# Mutational analysis of a minibinder against a Sphingobacterium thioredoxin

The target was a thiol reductase thioredoxin from Sphingobacterium, or possibly one domain of that protein. Its binding site comprised a short helix and the neighbouring loops, and was addressed with a helical minibinder of 74 residues.

Target sequence: MARIIKFEKNDCAPCAQVSAYLDQKGIQYETVNPFDEPDLAARFKIRTVPTVIVLENEEIQHRIIGFKPEELAAIAL

Starting binder sequence: SVDIFKILLEELQEDANDPNADNADSFDVLEVVVPFIAARLSKRQLRIVRRRFRRSKSRTVQRVLRIVQEFINQ

The predicted pose of the binder on its target:
């Protein structure tokens, strides 16, 4: 089963757009703020928010930077 | 296991190789990630980073080096 992590911060309009898209599609995801968890941000090489990481078998399958509905659609298959 | 020193070197090398890259949105995350990494490195490792990248024309690299220098000075 894929593990989906959305890196975000407060007061971030494109972060909210990503959440709205994922919520509407019924996609479950974790939320991480790199300012609260810089270790995770370093490990996943996160440079900007929003960034969605999709893991399968602990390997990154997708890295989606910004609000990109066409790329987010790949998560839903 | 993650090698934080290797991560920093790789990220800086990518920015140094593409000095025209627009990394404006990455400033926010770098402001927390670089100090986290720098606090976990030895002063010798920090000086290696500074020496390797001190002549880079990348604005992002130069911002990172200013943070690195702060940790060398502690």
């Amino acid at each position: 089963m894929a593990r989906i992590i959305k890196f975000e911060k407060n007061d971030c309009a494109p972060c909210a757009q990503v959440s709205a898209y994922l919520d509407q599609k019924g996609i479950q995801y974790e939320t991480v703020n790199p300012f609260d968890e810089p270790d995770l941000a370093a490990r996943f090489k996160i440079r900007t928010v929003p960034t969605v990481i999709v893991l399968e078998n602990e390997e990154i399958q997708h890295r989606i930077i910004g609000f990109k509905p066409e790329e987010l659609a790949a998560i839903a298959l | 296991s993650v090698d934080i020193f290797k991560i920093l070197l790789e990220e800086l090398q990518e920015d140094a190789n593409d000095p025209n890259a627009d990394n404006a949105d990455s400033f926010d995350v770098l402001e927390v990630v670089v100090p986290f990494i720098a606090a976990r490195l030895s002063k010798r490792q920090l000086r290696i980073v500074r020496r390797r990248f001190r002549r880079s024309k990348s604005r992002t690299v130069q911002r990172v080096l200013r943070i690195v220098q702060e940790f060398i000075n502690q």

On the target, Pro38, Asp39, Ala41, Ala42 and Arg43 formed the helical part of the site, while Lys9, Pro34, Phe35 and the stretch from Lys45 to Val49 lay in loops. The binder initially met the target's Lys45 and Arg47 with acidic residues from helix 1, and laid the mostly hydrophobic face of helix 2 across the adjoining surface.

All structures and effects on binding were computed, and none was measured. Each variant was made from, and compared with, the current lead, which was at first the starting design.

## Val29→Tyr

The Val29→Tyr variant was predicted to bind more weakly than the current lead. In binder helix 2, Val29 had rested against the target's Pro34, Arg47 and Thr48. The tyrosine variant could not be placed reliably, so crowding by the large ring remained only a plausible explanation.

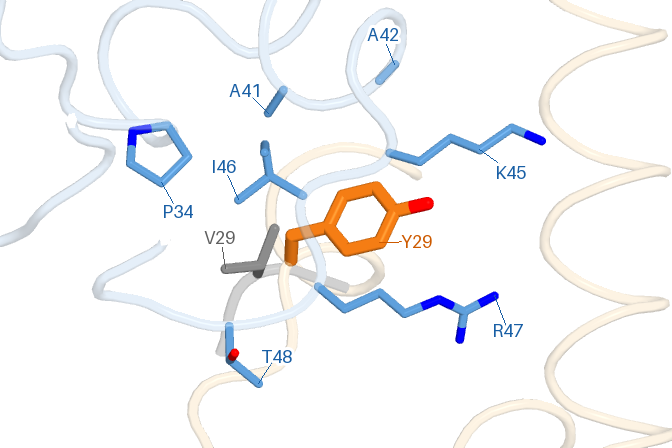
Val29→Tyr near target Pro34, Arg47 and Thr48, with the old side chain in gray, the new one in orange and target residues in blue. Dashes in these pictures mark polar contacts in a single prediction; the text follows the consensus of the predictions, so the two can differ.

## Glu10→Tyr

Modelled binding after Glu10→Tyr was worse than that of the current lead. Glu10, in helix 1, had formed a salt bridge with target Lys45, which a neutral tyrosine cannot do. The loss of charge may have been responsible, although no dependable structure of the complex emerged.

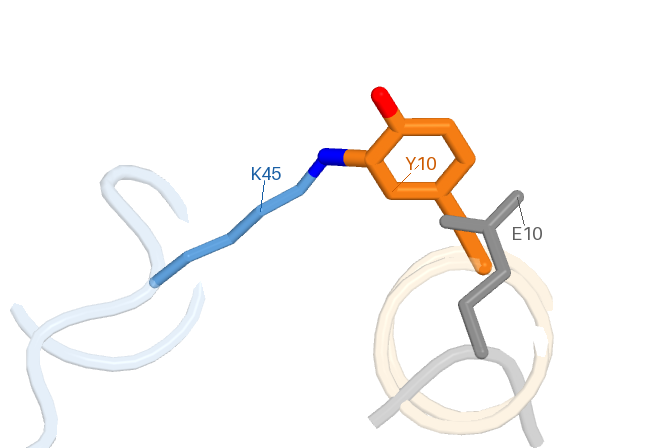
Glu10→Tyr beside target Lys45.

## Asp15→Glu

Calculations indicated that Asp15→Glu disfavored complex formation. Asp15 of helix 1 had paired with target Arg47, and glutamate preserved the charge while adding a methylene group. The variant's position on the target was uncertain, leaving the cost of this conservative mutation unexplained.

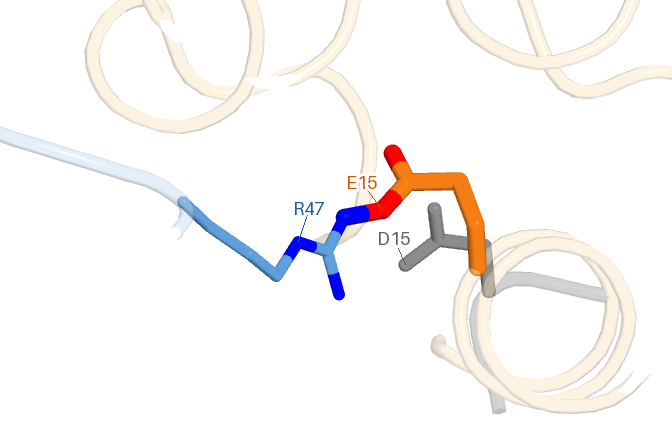
Asp15→Glu beside target Arg47.

## Glu10→Trp

For the Glu10→Trp variant, the interface was predicted to bind worse. Tryptophan removed the carboxylate that had paired with target Lys45, and no trustworthy binding geometry was obtained. As with tyrosine, an aromatic ring appeared to be a poor substitute for the acid.

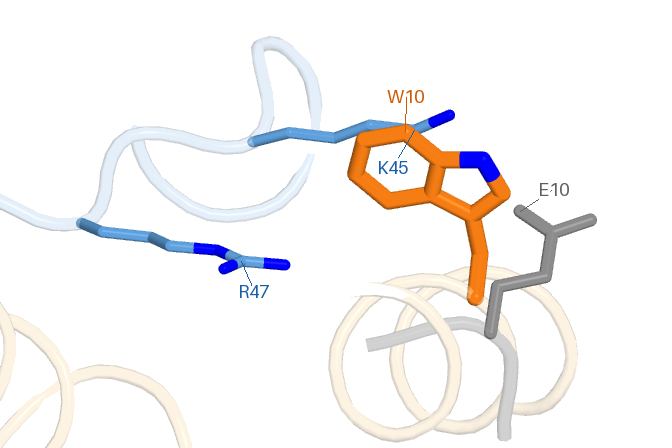
Glu10→Trp with target Lys45 and Arg47.

## Glu11→Leu

With Glu11→Leu, recognition of the target was expected to improve, and this variant became the current lead. Glu11 in helix 1 had lain against target Lys45 and formed a salt bridge with Arg47; leucine gave up the bridge and packed against both. Lysine and arginine carry their charges on long aliphatic stems, which can suit a hydrophobic neighbour.

Elsewhere, binder Glu14 took up a salt bridge with Arg47, and binder Ile7 and Phe36 reached target Ala42. The binder's Asp25, Ser26 and Asp28 lost their packing against target Thr48, Arg47 and Phe35, respectively. The gain may have come from adding nonpolar contact while another acid took over the charge pairing.

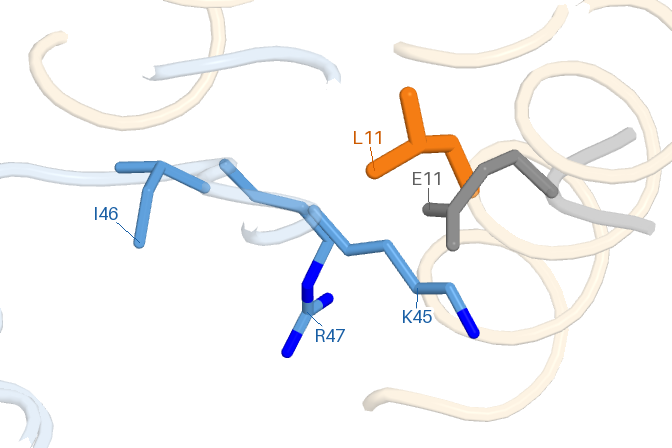
Glu11→Leu with target Lys45, Ile46 and Arg47.

## Asp25→Pro

The Asp25→Pro variant was predicted to bind about as well as the current lead and was not retained. In the lead, this binder loop residue formed a salt bridge with target Lys9, whereas proline touched target Thr48. Either the two interactions were of similar value, or neither mattered much.

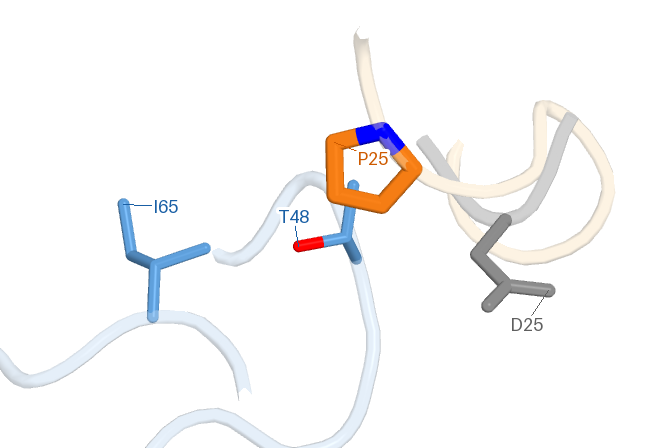
Asp25→Pro with target Thr48 and Ile65, the old binder superimposed on the new pose.

## Asp15→Ile

Computed binding after Asp15→Ile was far better than that of the current lead, and the mutation was carried forward. A salt bridge with target Arg47 gave way to packing against the same residue. Binder Glu14 switched its salt bridge from Arg47 to target Lys45, while binder Ile7 lost contact with that lysine.

Together with the poor result for glutamate, obtained in the starting background, this suggested that position 15 was better served by nonpolar contact with the arginine than by an opposing charge.

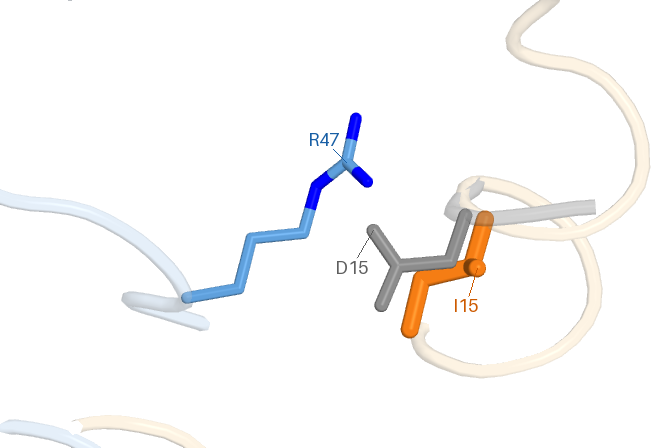
Asp15→Ile beside target Arg47.

## Glu10→Arg

Calculations indicated that Glu10→Arg strongly disfavored complex formation. The salt bridge to target Lys45 disappeared, and arginine only grazed that residue. A new contact between binder Ser26 and target Thr48 did not compensate. The reversal probably replaced attraction with repulsion, consistent with a need for negative charge here.

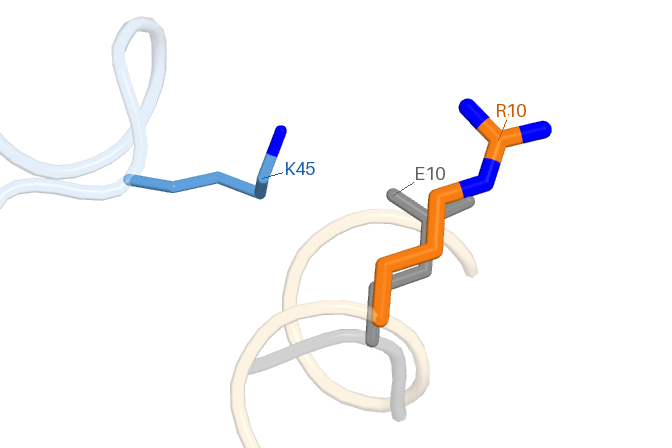
Glu10→Arg beside target Lys45.

## Val29→Leu

For the Val29→Leu variant, the modelled interface bound far worse. In the current lead, Val29 nestled among target Pro34, Ile46, Arg47, Thr48 and Val49. Leucine gained target Phe35 but lost Thr48 and Val49. Along helix 2, Val32 shifted from target Pro34 to Pro38, and Phe36 lost target Ala42. The longer side chain appeared to fit this hollow poorly and to disturb the seating of the helix.

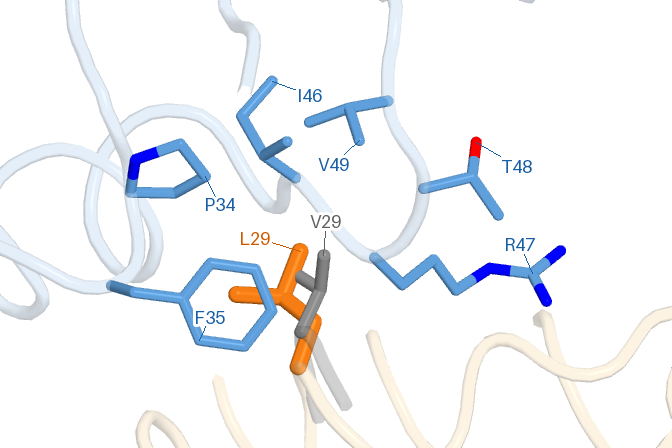
Val29→Leu among target Pro34, Phe35 and Ile46 to Val49.

## Ile4→Tyr

With Ile4→Tyr, recognition was predicted to improve, and the variant became the current lead. Ile4, early in helix 1, had no persistent partner on the target, while tyrosine just reached target Asp39. Binder Asp18 gained contact with target Arg47, although binder Val32 and Phe36 lost target Pro34 and Ala42, respectively. A tyrosine hydroxyl can donate a hydrogen bond to a carboxylate, but so marginal a contact offered only a tentative explanation.

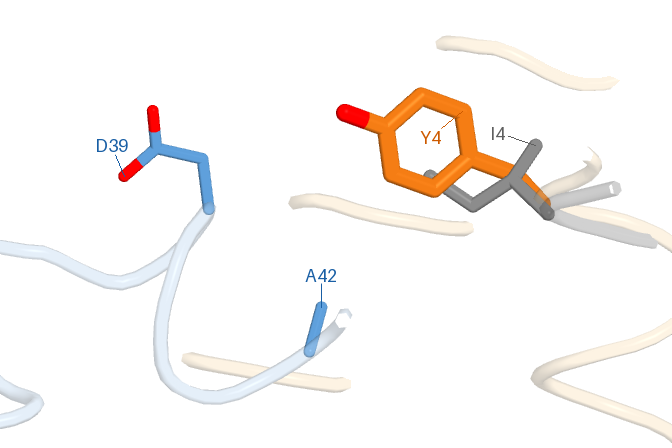
Ile4→Tyr with target Asp39 and Ala42.

## Val29→Phe

The Val29→Phe variant was expected to bind far more weakly than the current lead. Phenylalanine kept all of valine's partners and added target Phe35, and binder Ser26 reached target Thr48, so the contacts alone did not explain the loss. However, tyrosine, leucine and phenylalanine are all larger than valine, and their shared outcome pointed to limited space.

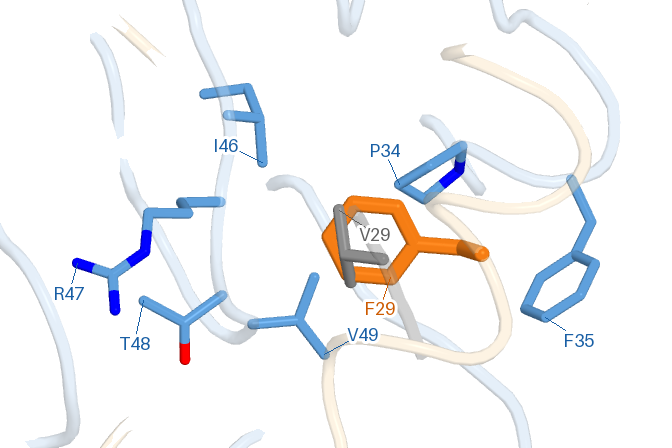
Val29→Phe among target Pro34, Phe35 and Ile46 to Val49.

## Ile7→Asp

Predicted binding after Ile7→Asp was far worse than that of the current lead. Ile7 in helix 1 had covered target Ala42, whereas aspartate formed a salt bridge with target Lys45. Binder Glu10 gained packing against that lysine, but Glu14 lost both its packing and its salt bridge there, and binder Val2 lost target Arg43. The new acid seemingly displaced an existing partner of Lys45 while sacrificing a hydrophobic contact.

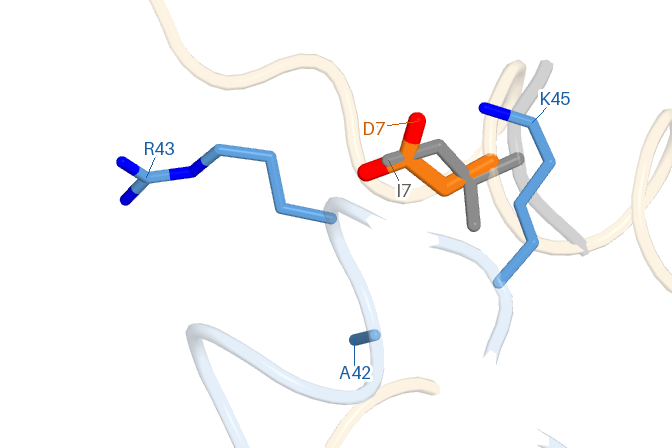
Ile7→Asp with target Ala42, Arg43 and Lys45.

## Glu10→Asp

Calculations indicated that Glu10→Asp was roughly neutral toward complex formation, and glutamate was kept. Aspartate preserved the salt bridge with target Lys45 and also packed against it, while binder Glu14 ceased to do so. Of the replacements tried at position 10, only this one retained the charge and only this one was tolerated, suggesting that charge mattered more than length.

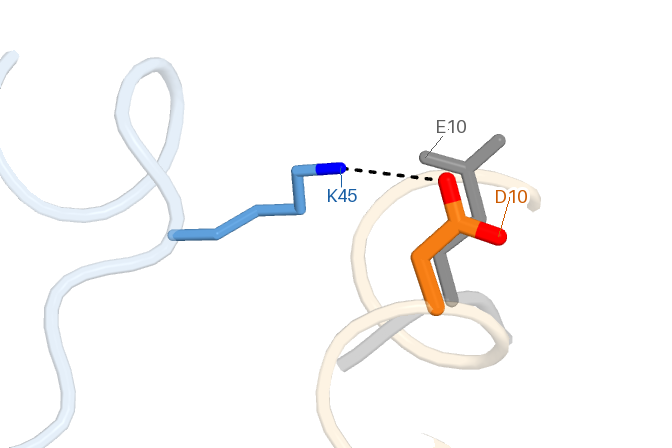
Glu10→Asp beside target Lys45.

## Ile7→Phe

For the Ile7→Phe variant, the interface was computed to bind far worse. The ring maintained contact with target Ala42 and extended to Lys45, but binder Leu11 and Glu14 both lost their hold on that lysine, including the Glu14 salt bridge. Two chemically different residues at position 7 had thus engaged Lys45 at the expense of their neighbours, which may explain both losses.

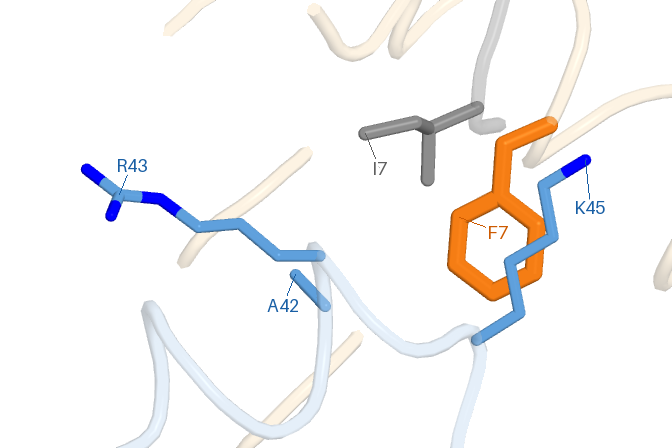
Ile7→Phe with target Ala42, Arg43 and Lys45.

## Phe36→Tyr

With Phe36→Tyr, recognition was expected to remain essentially unaltered, and the current lead stood. Both rings lay against target Pro38 and Asp39 from binder helix 2. The added hydroxyl found no new partner.

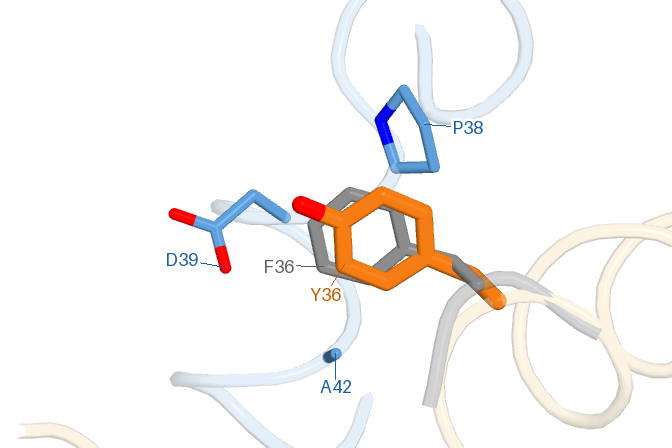
Phe36→Tyr with target Pro38, Asp39 and Ala42.

## Phe36→Trp

The Phe36→Trp variant was predicted to bind on par with the current lead and was not adopted. The larger indole met the same target residues, Pro38 and Asp39. This position apparently had room for different aromatic rings without rewarding extra size.

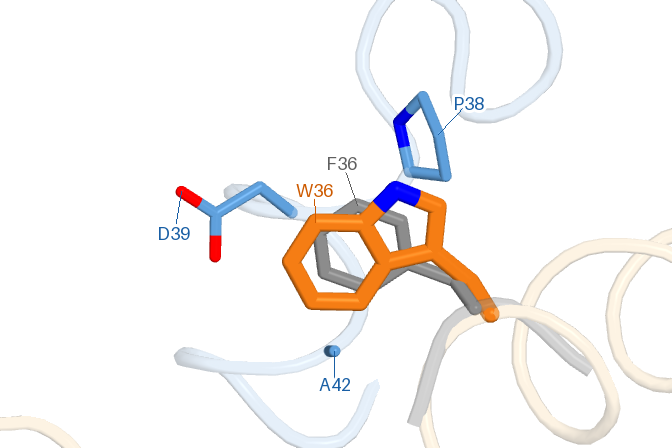
Phe36→Trp with target Pro38, Asp39 and Ala42.

## Val49→Ile

Modelled binding after Val49→Ile was comparable to that of the current lead, so valine was kept. The binder's Val49, distinct from the target residue of the same name, lay in helix 3. Neither it nor isoleucine made lasting contact with the target, in keeping with the neutral result.

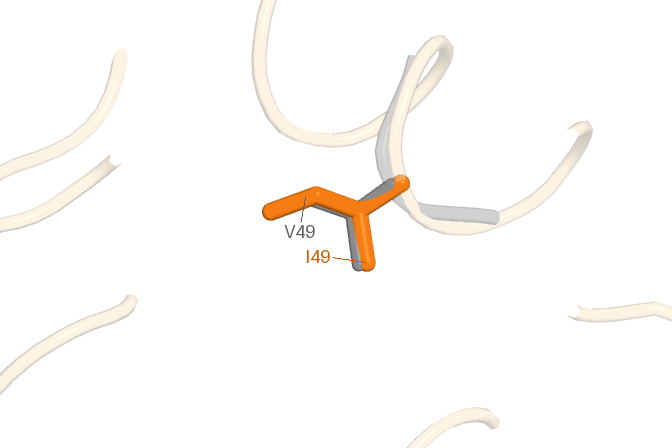
Val49→Ile in the binder, with no target residue near enough to be drawn.

## Pro35→Arg

Calculations indicated that Pro35→Arg favored complex formation, and the variant became the current lead. Neither residue at this helix 2 position consistently touched the target. Nearby, however, binder Leu30 gained a backbone-to-backbone hydrogen bond with target Arg47, and binder Val32 and Val33 gained packing against target Pro34 and Ala41, respectively. Binder Asp18 lost its packing against Arg47.

Proline lacks the amide hydrogen needed for regular helical bonding, so its removal may have let helix 2 settle more favorably. Whether arginine itself mattered was unresolved, since no other replacement was tried.

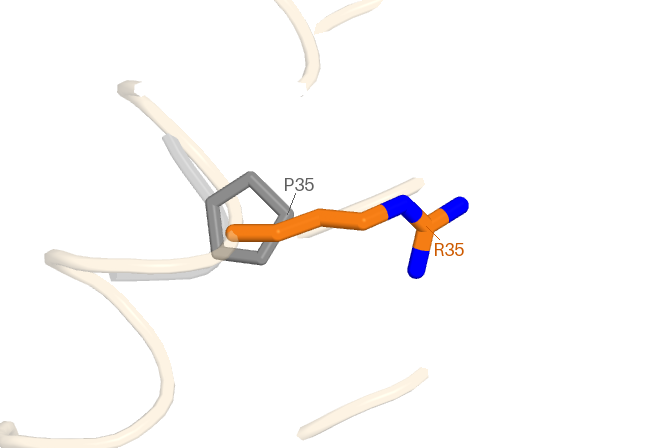
Pro35→Arg in the binder, with no target residue near enough to be drawn.

## Val49→Ile in the Arg35 background

When Val49→Ile was made in this lead, predicted recognition was again about the same, and the mutation was not retained. The helix 3 position still had no stable contact with the target, whichever side chain it carried.

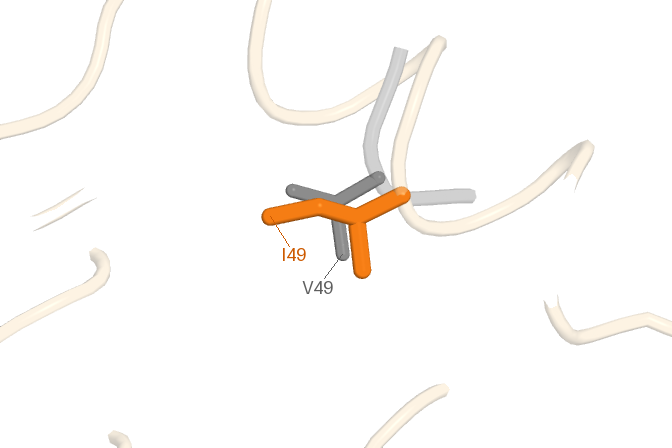
Val49→Ile in the binder, again with no target residue close enough to show.

## The resulting design

The best design overall combined Ile4→Tyr, Glu11→Leu, Asp15→Ile and Pro35→Arg, and was predicted to bind far better than the start. In its confidently modelled interface, binder Tyr4 formed a hydrogen bond with target Asp39, and binder Asp18 formed a salt bridge with target Arg47.

Final binder sequence: SVDYFKILLELLQEIANDPNADNADSFDVLEVVVRFIAARLSKRQLRIVRRRFRRSKSRTVQRVLRIVQEFINQ

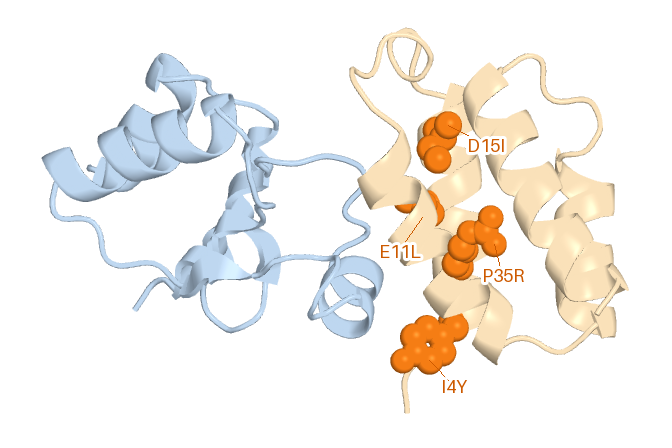
The whole final complex, with the target in pale blue, the binder in pale orange and the side chains that differ from the start as orange spheres.

Along binder helix 1, the predictions favored a division of labour around the target's Lys45 and Arg47. Aliphatic residues at positions 11 and 15 supplied packing, while position 10 needed an acid, either glutamate or aspartate, to pair with Lys45. Isoleucine was preferred at position 7, over target Ala42, and tyrosine at position 4, near target Asp39. Binder Glu14 and Asp18 added salt bridges, although neither was tested by mutation.

Along helix 2, the predictions favored a compact valine at position 29 and arginine over proline at position 35, and accepted any of the aromatic rings tried at position 36. The untested binder residues Asp28, Leu30, Val32, Val33 and Ile37 completed this face with a salt bridge to target Lys9, a backbone hydrogen bond and hydrophobic packing. The changes to avoid, by these calculations, were enlarging residue 29, removing the negative charge at position 10, and placing an acid or a bulky ring at position 7, where it could disrupt the binder's other contacts with target Lys45.